Biochemist: The target is a cysteine-rich CPCC domain-containing protein from Bacteroidota.

Target sequence: MDLHTCPGCGYPTLSERGGYEICEICDWEDDNQDDKNADEIWGGPNSDLSLTENRLNIGKTLNHLADSLNGKVNQDPRKFFEIFDRHNARMNSIDQNKLWDADINDPIWKEYKEKQKMILTDLVTE

Starting minibinder: MKLKEHAKEKIIRTVREAEKRGLVNLDEPVYVTVSLYLNGDEEPVRAGIVVIKDPNTGELLLIPVPPPPPGLITVVVEQ

Predicted structure:
């Protein structure tokens, strides 16, 4: 199955975009909002949360485990840590500085995108 | 142009605006996701960076981290 990336957390958890699927990682309900319109409040299944606010709430969970959450951030923040830690262990051999020093048009980015998708898919599938 | 140089000003501006609005606190690390849209693609590749304020100079230091950091502040870059 070729999964689509959740705009809330970046993991490939969605069978399609815009189908109102609830992301199993971050609980964002996919109404097709994405980077281009992330600051807008669409008022549908995600209520008064913009995508930007949901992304910030996820970050607060990771930085401050004791802070109360406002929004859709998942009920068990340890799932984020477990997935991220396994990803980091897998990625330890990849030089992040080399990627950021590459020209934005360098073909390494297409290669990296394919690797990223494959690794993230393995992390979220059972 | 390198991704780091291409995205630097946008990352700094976005983080400073978020700080002014009280959305982030630069006394702690701030994680930023950069969404790089390759030509012709609808889904981006994502790269992570952490922003740390240098306590001596107040300058923002940008340090690459393994992606994806969970969806914090997102900056869009197009190829």
């Amino acid at each position: 199955m070729d999964l689509h990336t959740c705009p809330g957390c970046g993991y490939p958890t969605l069978s399609e975009r815009g189908g109102y699927e609830i992301c199993e990682i971050c609980d964002w309900e996919d109404d097709n909002q994405d980077d281009k319109n992330a600051d807008e409040i669409w008022g549908g299944p995600n209520s008064d949360l913009s995508l930007t606010e949901n992304r910030l709430n996820i970050g607060k969970t990771l930085n401050h485990l004791a802070d109360s959450l406002n929004g859709k951030v998942n009920q068990d923040p340890r799932k984020f840590f477990e997935i991220f830690d396994r990803h980091n262990a897998r990625m330890n051999s990849i030089d992040q500085n080399k990627l950021w020093d590459a020209d934005i048009n360098d073909p390494i980015w297409k290669e990296y995108k394919e690797k990223q998708k494959m690794i993230l898919t393995d992390l979220v599938t059972e | 142009m390198k991704l780091k140089e291409h995205a630097k000003e946008k990352i700094i501006r976005t983080v400073r605006e978020a700080e002014k609005r009280g959305l982030v606190n630069l006394d702690e690390p701030v994680y930023v996701t950069v969404s790089l849209y390759l030509n012709g693609d609808e889904e981006p590749v994502r790269a992570g960076i952490v922003v740390i304020k240098d306590p001596n100079t107040g300058e923002l230091l940008l340090i690459p981290v393994p992606p994806p950091p969970p969806g914090l502040i997102t900056v869009v870059v197009e190829q």

Structural biologist: All structures and outcomes here are computed, not measured.

Biochemist: The first trial changes the binder with I11→E and D41→E. What is predicted for binding?

Structural biologist: Decline, and a large one. No reliable pose emerges. In the starting design, helix residue I11 rests on target W100, and loop residue D41 pairs with target K113. D41→E keeps its charge, whereas I11→E puts an acid against an aromatic ring, making it the likelier culprit.

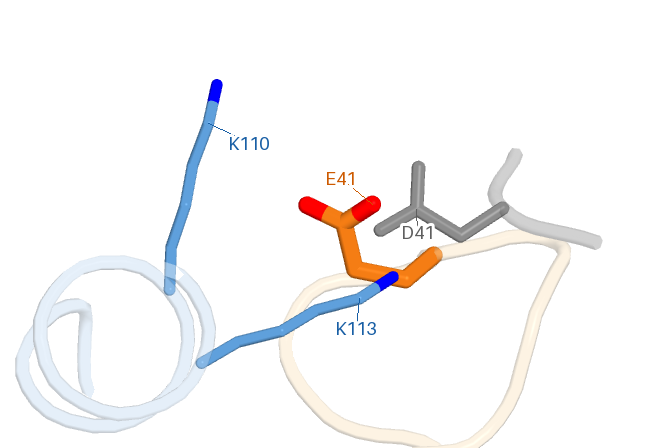
D41→E overlaid on the earlier pose near target K110 and K113, with the old side chain gray, the new orange and target residues blue. In every panel, a dashed line is a polar contact in that particular model; the discussion ignores those that don't recur across predictions.

Biochemist: With S35→N and L72→Q, is binding predicted to be tighter than the parent's?

Structural biologist: Yes, tighter, so this becomes the parent. The binder's strand residue N35 still hydrogen-bonds to target D35, and loop residue Q72 still lies against target G59. The gain may arise elsewhere: binder R46 loses its proximity to the like-charged target R55 and engages target T5 and G10.

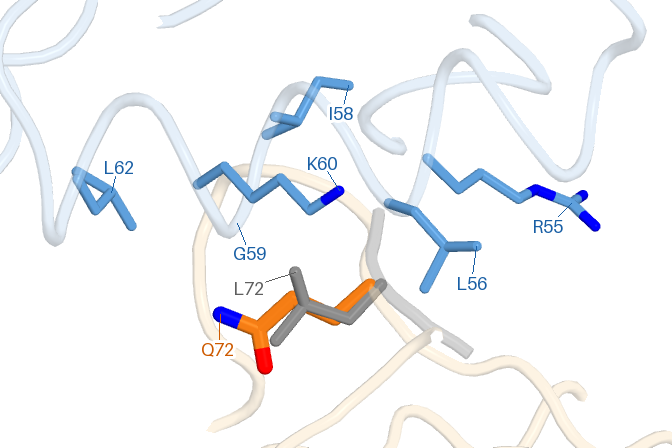
L72→Q beside target R55, L56, I58 and G59.

Biochemist: Should Y37→M with V76→I keep, gain or lose binding?

Structural biologist: It is likely to lose binding. Strand residue Y37 packs against target D35 and hydrogen-bonds to it; methionine lacks the hydroxyl and finds no stable partner. I76 touches that aspartate as valine does. Binder E43 and R46 also lose bonds to target T5.

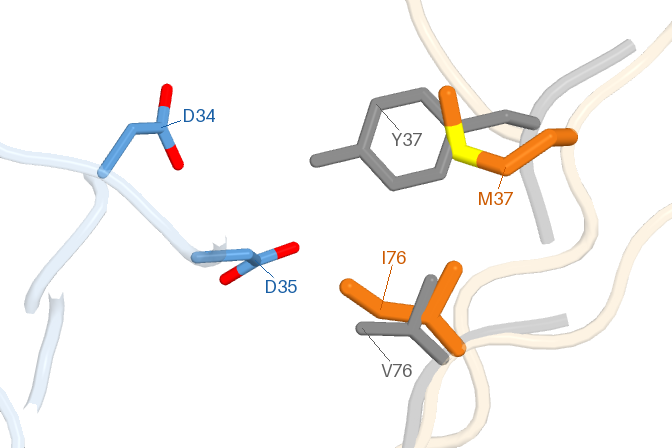
Y37→M and V76→I near target D34 and D35.

Biochemist: Do G48→L and Q79→F make the binder less sticky?

Structural biologist: Yes, far less in the prediction, with no dependable pose. Strand residue G48 bonds to target W100 through its backbone, which a bulky side chain might disturb. Terminal Q79 bonds to the backbone of target I104, something a phenylalanine ring cannot do.

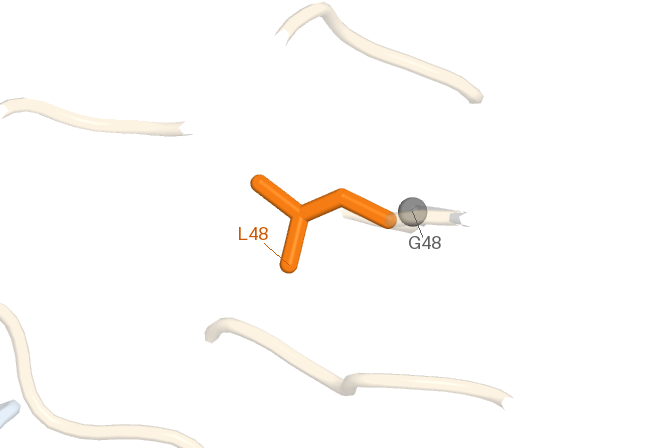
G48→L overlaid on the earlier pose, with no target residue close enough to draw.

Biochemist: What is the predicted effect of K4→R with A47→K?

Structural biologist: Improvement, and both carry forward. Helix residue R4 keeps lysine's contacts with target W100 and its salt bridge to target D101. On the strand, A47 touches target W100 and W109, while K47 lies along target Q96, L99 and W109 and hydrogen-bonds to Q96. A long hydrocarbon stem with a polar tip plausibly suits this mixed surface, though neither change is tested alone.

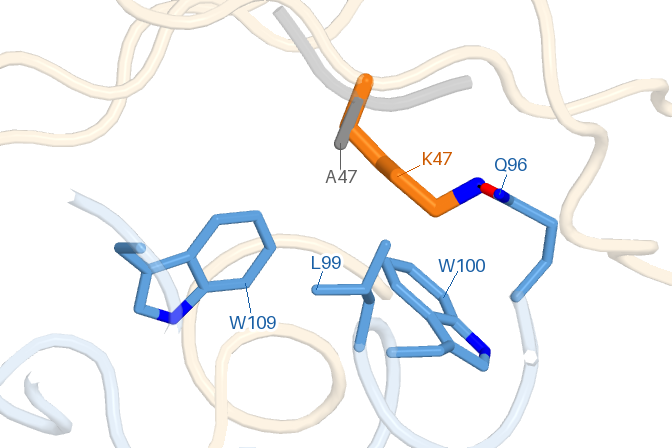
A47→K among target Q96, L99, W100 and W109.

Biochemist: Does the model bind more tightly with E43→I and V76→T?

Structural biologist: No, much more weakly. Loop residue E43 hydrogen-bonds to target T5 and forms a salt bridge with target K117. Isoleucine can do neither, retaining only a backbone bond to target K113. T76 also slips away from target D35.

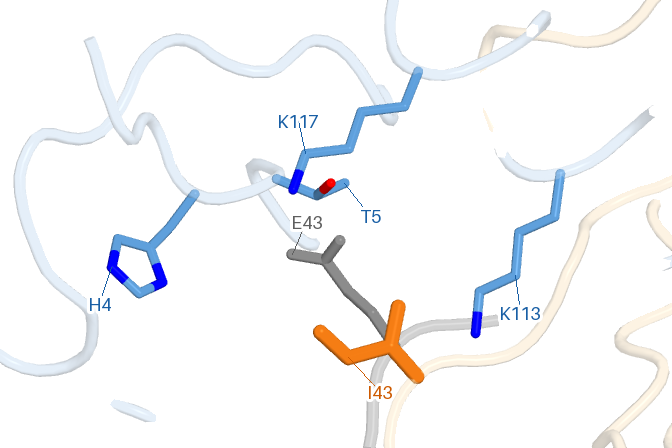
E43→I near target H4, T5, K113 and K117.

Biochemist: Would you expect E43→R with V45→I to keep, gain or lose binding?

Structural biologist: It is likely to lose some. R43 finds a salt bridge with target D2, but gives up target T5 and brings positive charge close to target K117. Strand residue I45 keeps valine's packing on target W109, Y112 and K113, so the charge reversal seems the likelier cause.

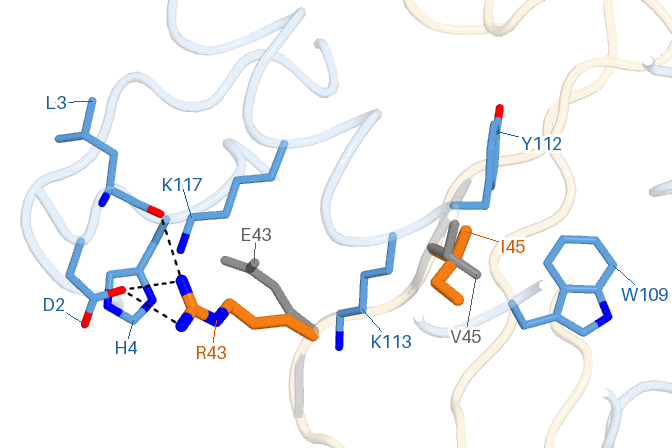
E43→R and V45→I with target D2, W109, Y112, K113 and K117.

Biochemist: Is the binder less sticky with A7→L and L36→A?

Structural biologist: Yes, it is predicted to be. Helix residue 7 touches target W100 either way. Strand residue L36 spans target I104 and W109, but alanine reaches only I104, probably leaving this hydrophobic patch underfilled. Binder M1 and H6 also lose contacts with target I104.

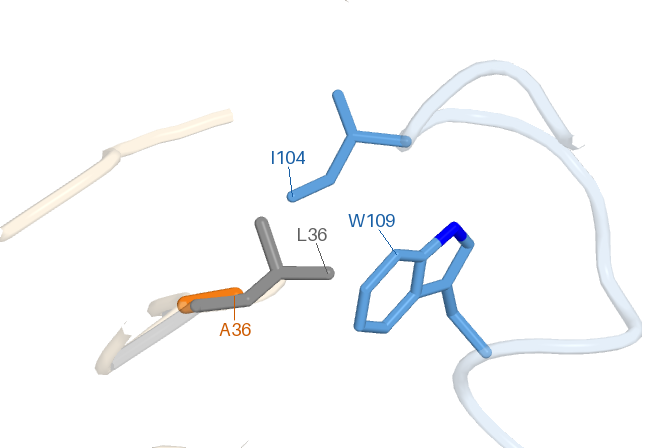
L36→A beside target I104 and W109.

Biochemist: What is the forecast for E43→Q with Q79→W?

Structural biologist: A steep decline. Glutamine has glutamate's shape without its charge, and holds none of its contacts. W79 packs on target D103, I104 and W109, but binder M1 and L3 lose their hold on that target loop, perhaps displaced by the large ring.

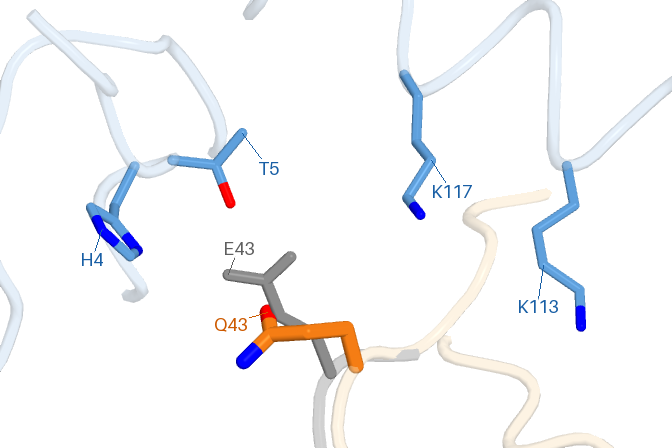
E43→Q near target H4, T5, K113 and K117.

Biochemist: Are R4→L and K47→R predicted to tighten binding?

Structural biologist: No, it weakens. Leucine cannot pair with target D101 and loses target W100 too, although binder K2 picks up the salt bridge. R47 settles against target W100, W109 and Y112, giving up lysine's hydrogen bond to target Q96.

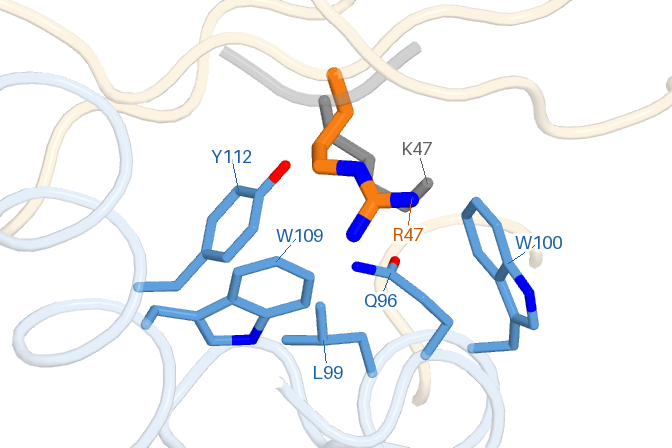
K47→R among target Q96, L99, W100, W109 and Y112.

Biochemist: Should K2→R with L36→T keep, gain or lose binding?

Structural biologist: It is likely to lose a great deal, with no trustworthy pose. K2, near the binder's start, rests on target D101 and A102, and arginine preserves its charge. Threonine is shorter and more polar than leucine, so it may cover target I104 and W109 poorly.

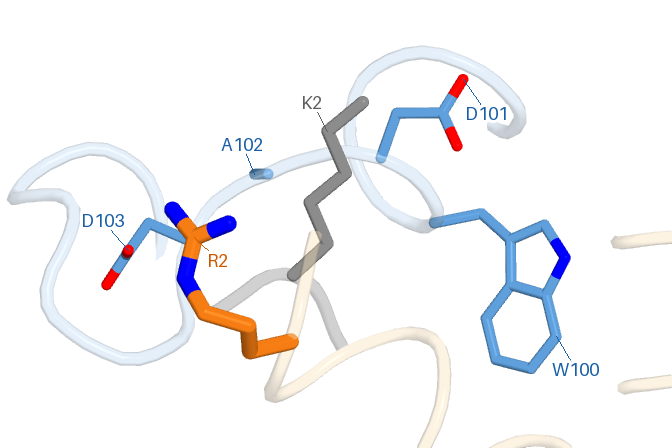
K2→R overlaid on the earlier pose near target W100, D101, A102 and D103.

Biochemist: Do L23→F and V76→H reduce stickiness?

Structural biologist: Yes, sharply in the model. Loop residue L23 packs on target L56, and strand residue V76 on target D35. Both new rings merely graze those partners, suggesting a poor fit. Binder Y37 and E43 lose contacts as well.

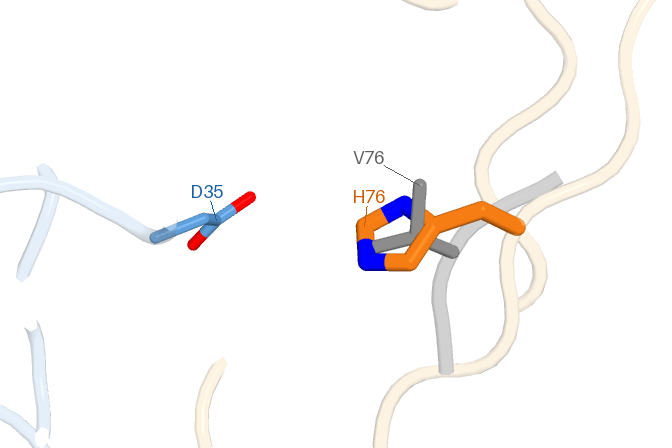
V76→H beside target D35.

Biochemist: What is predicted for R4→W with P66→N?

Structural biologist: Decline. W4 still touches target W100, but loses the backbone bond there and the salt bridge to target D101. In the loop, P66 only packs on target Q96, whereas N66 also touches target M91 and hydrogen-bonds to target Q96 and Y112. Those additions apparently do not compensate.

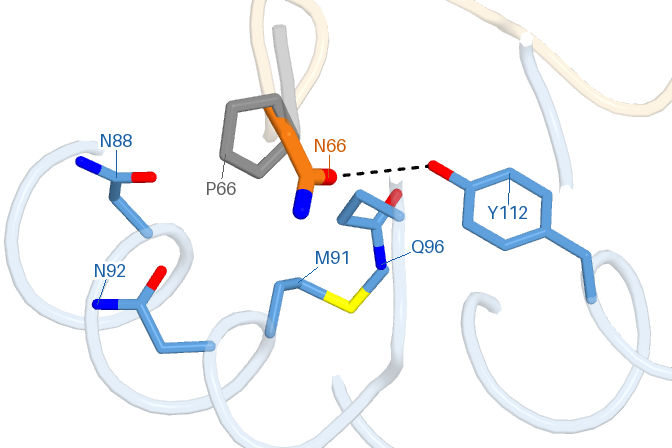
P66→N among target M91, Q96 and Y112.

Biochemist: Is tighter binding expected from P44→D with V65→Y?

Structural biologist: No, far weaker, and the pose is uncertain. In the parent, these loop residues only brush target K113 and Q96, respectively, so their contacts do not explain it. Altered loop shape is one possibility.

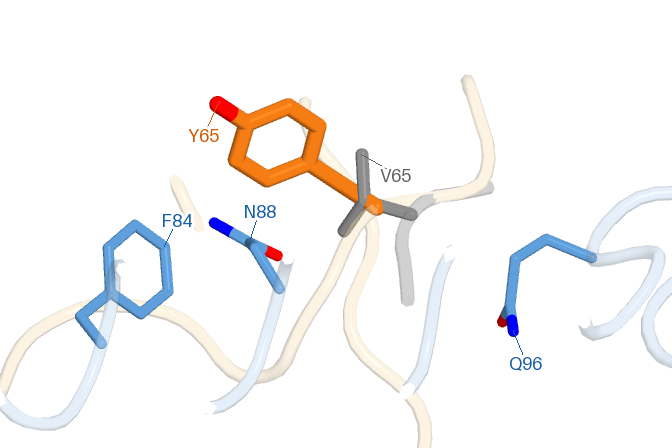
V65→Y overlaid on the earlier pose near target F84, N88 and Q96.

Biochemist: Would V24→S with Y37→H keep, gain or lose binding?

Structural biologist: A heavy loss is predicted, without a reliable pose. Loop residue V24 hardly meets target L56. Histidine can hydrogen-bond, but is shorter than tyrosine and may not reach target D35 as well.

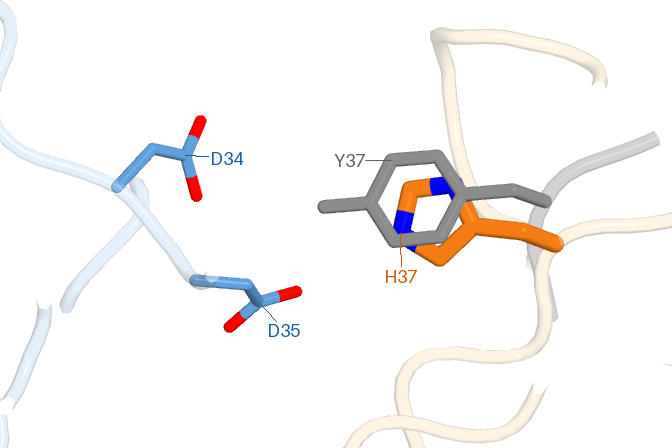
Y37→H overlaid on the earlier pose near target D34 and D35.

Biochemist: Is the binder less sticky with L3→F and L36→N?

Structural biologist: Yes, much less by prediction. Helix residue L3 nestles against target W100, I104 and W109, sharing the last two with binder L36. Neither replacement holds a stable contact, and binder M1 and H6 let go too. Phenylalanine may be too bulky, and asparagine too polar.

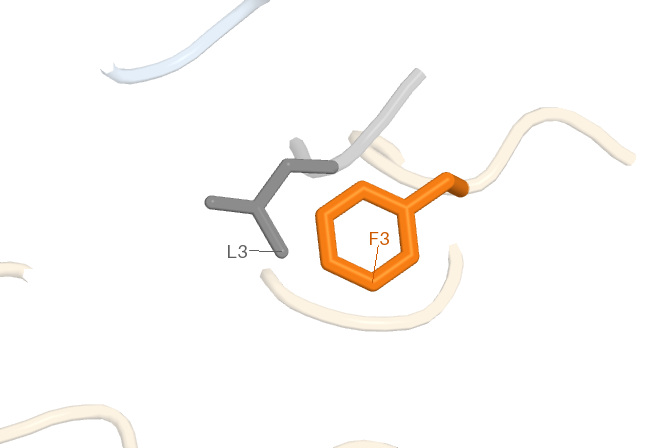
L3→F with the old binder overlaid on the new pose, and no target residue close enough to draw.

Biochemist: What is the computed effect of Y31→F with E43→K?

Structural biologist: A large decline, with no credible pose. Strand residue Y31 has no consistent target partner to lose. Lysine at 43 would replace attraction to target K117 with repulsion, which fits the losses in the other trials removing this glutamate.

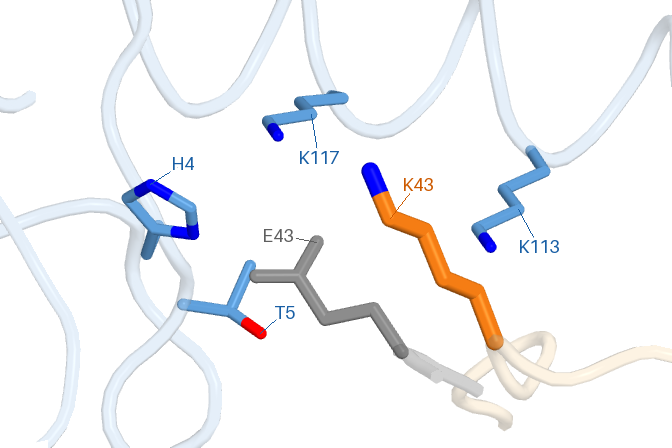
E43→K overlaid on the earlier pose near target T5, K113 and K117.

Biochemist: Do R4→K and P68→I give tighter predicted binding?

Structural biologist: No, far weaker, and no pose is convincing. Lysine at 4 makes the same contacts as arginine in an earlier parent, so suspicion falls on P68→I. That proline only skims target Y11, H87 and Q116, but its rigidity may shape the binder's loop.

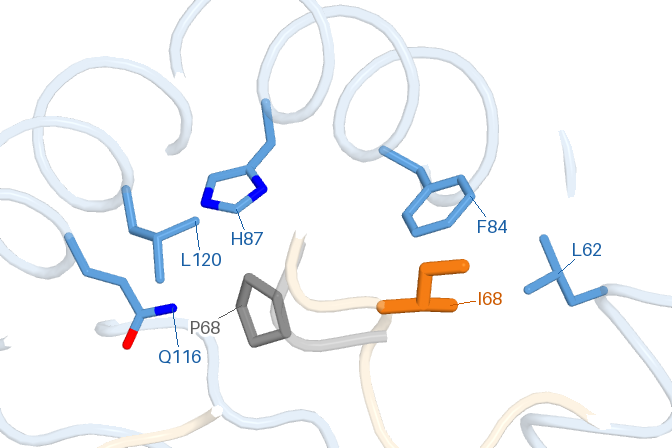
P68→I overlaid on the earlier pose near target F84, H87 and Q116.

Biochemist: Which design is best overall?

Structural biologist: The one carrying S35→N, L72→Q, K4→R and A47→K. It has a confidently modelled interface and is predicted to bind far better than the start.

Final sequence: MKLREHAKEKIIRTVREAEKRGLVNLDEPVYVTVNLYLNGDEEPVRKGIVVIKDPNTGELLLIPVPPPPPGQITVVVEQ

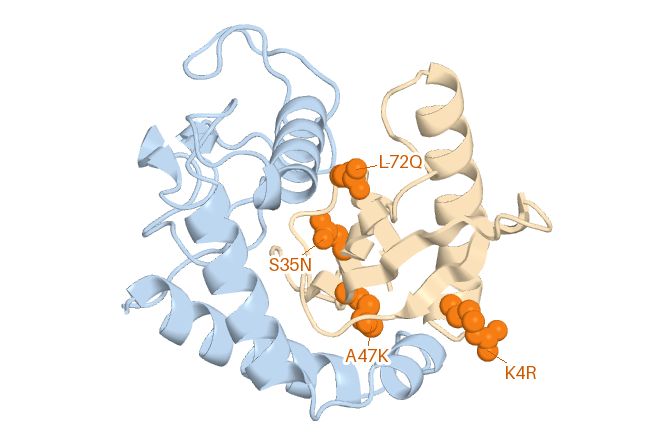
The final complex, with the target pale blue, the binder pale orange and the changed side chains as orange spheres.

Biochemist: What does this target want from a binder?

Structural biologist: The predictions favor hydrophobic cover for target W100, I104 and W109, notably from leucines at binder positions 3 and 36, while binder M1 and L3 make backbone bonds to the target's 102–104 loop. Around that core, they favor a positive residue at 4 for target D101, lysine at 47 for target Q96, and acids at 41 and 43 for target K113 and K117, with E43 also bonding to target T5. Target D35 is served by the binder's N35, Y37 and V76.

They disfavor removing or reversing the charge at binder position 43, small or polar residues at 36, and rings at 3 or 4. Variants replacing Y37 or the loop prolines also fare worse. Since every trial pairs two changes, each single-position preference remains an inference.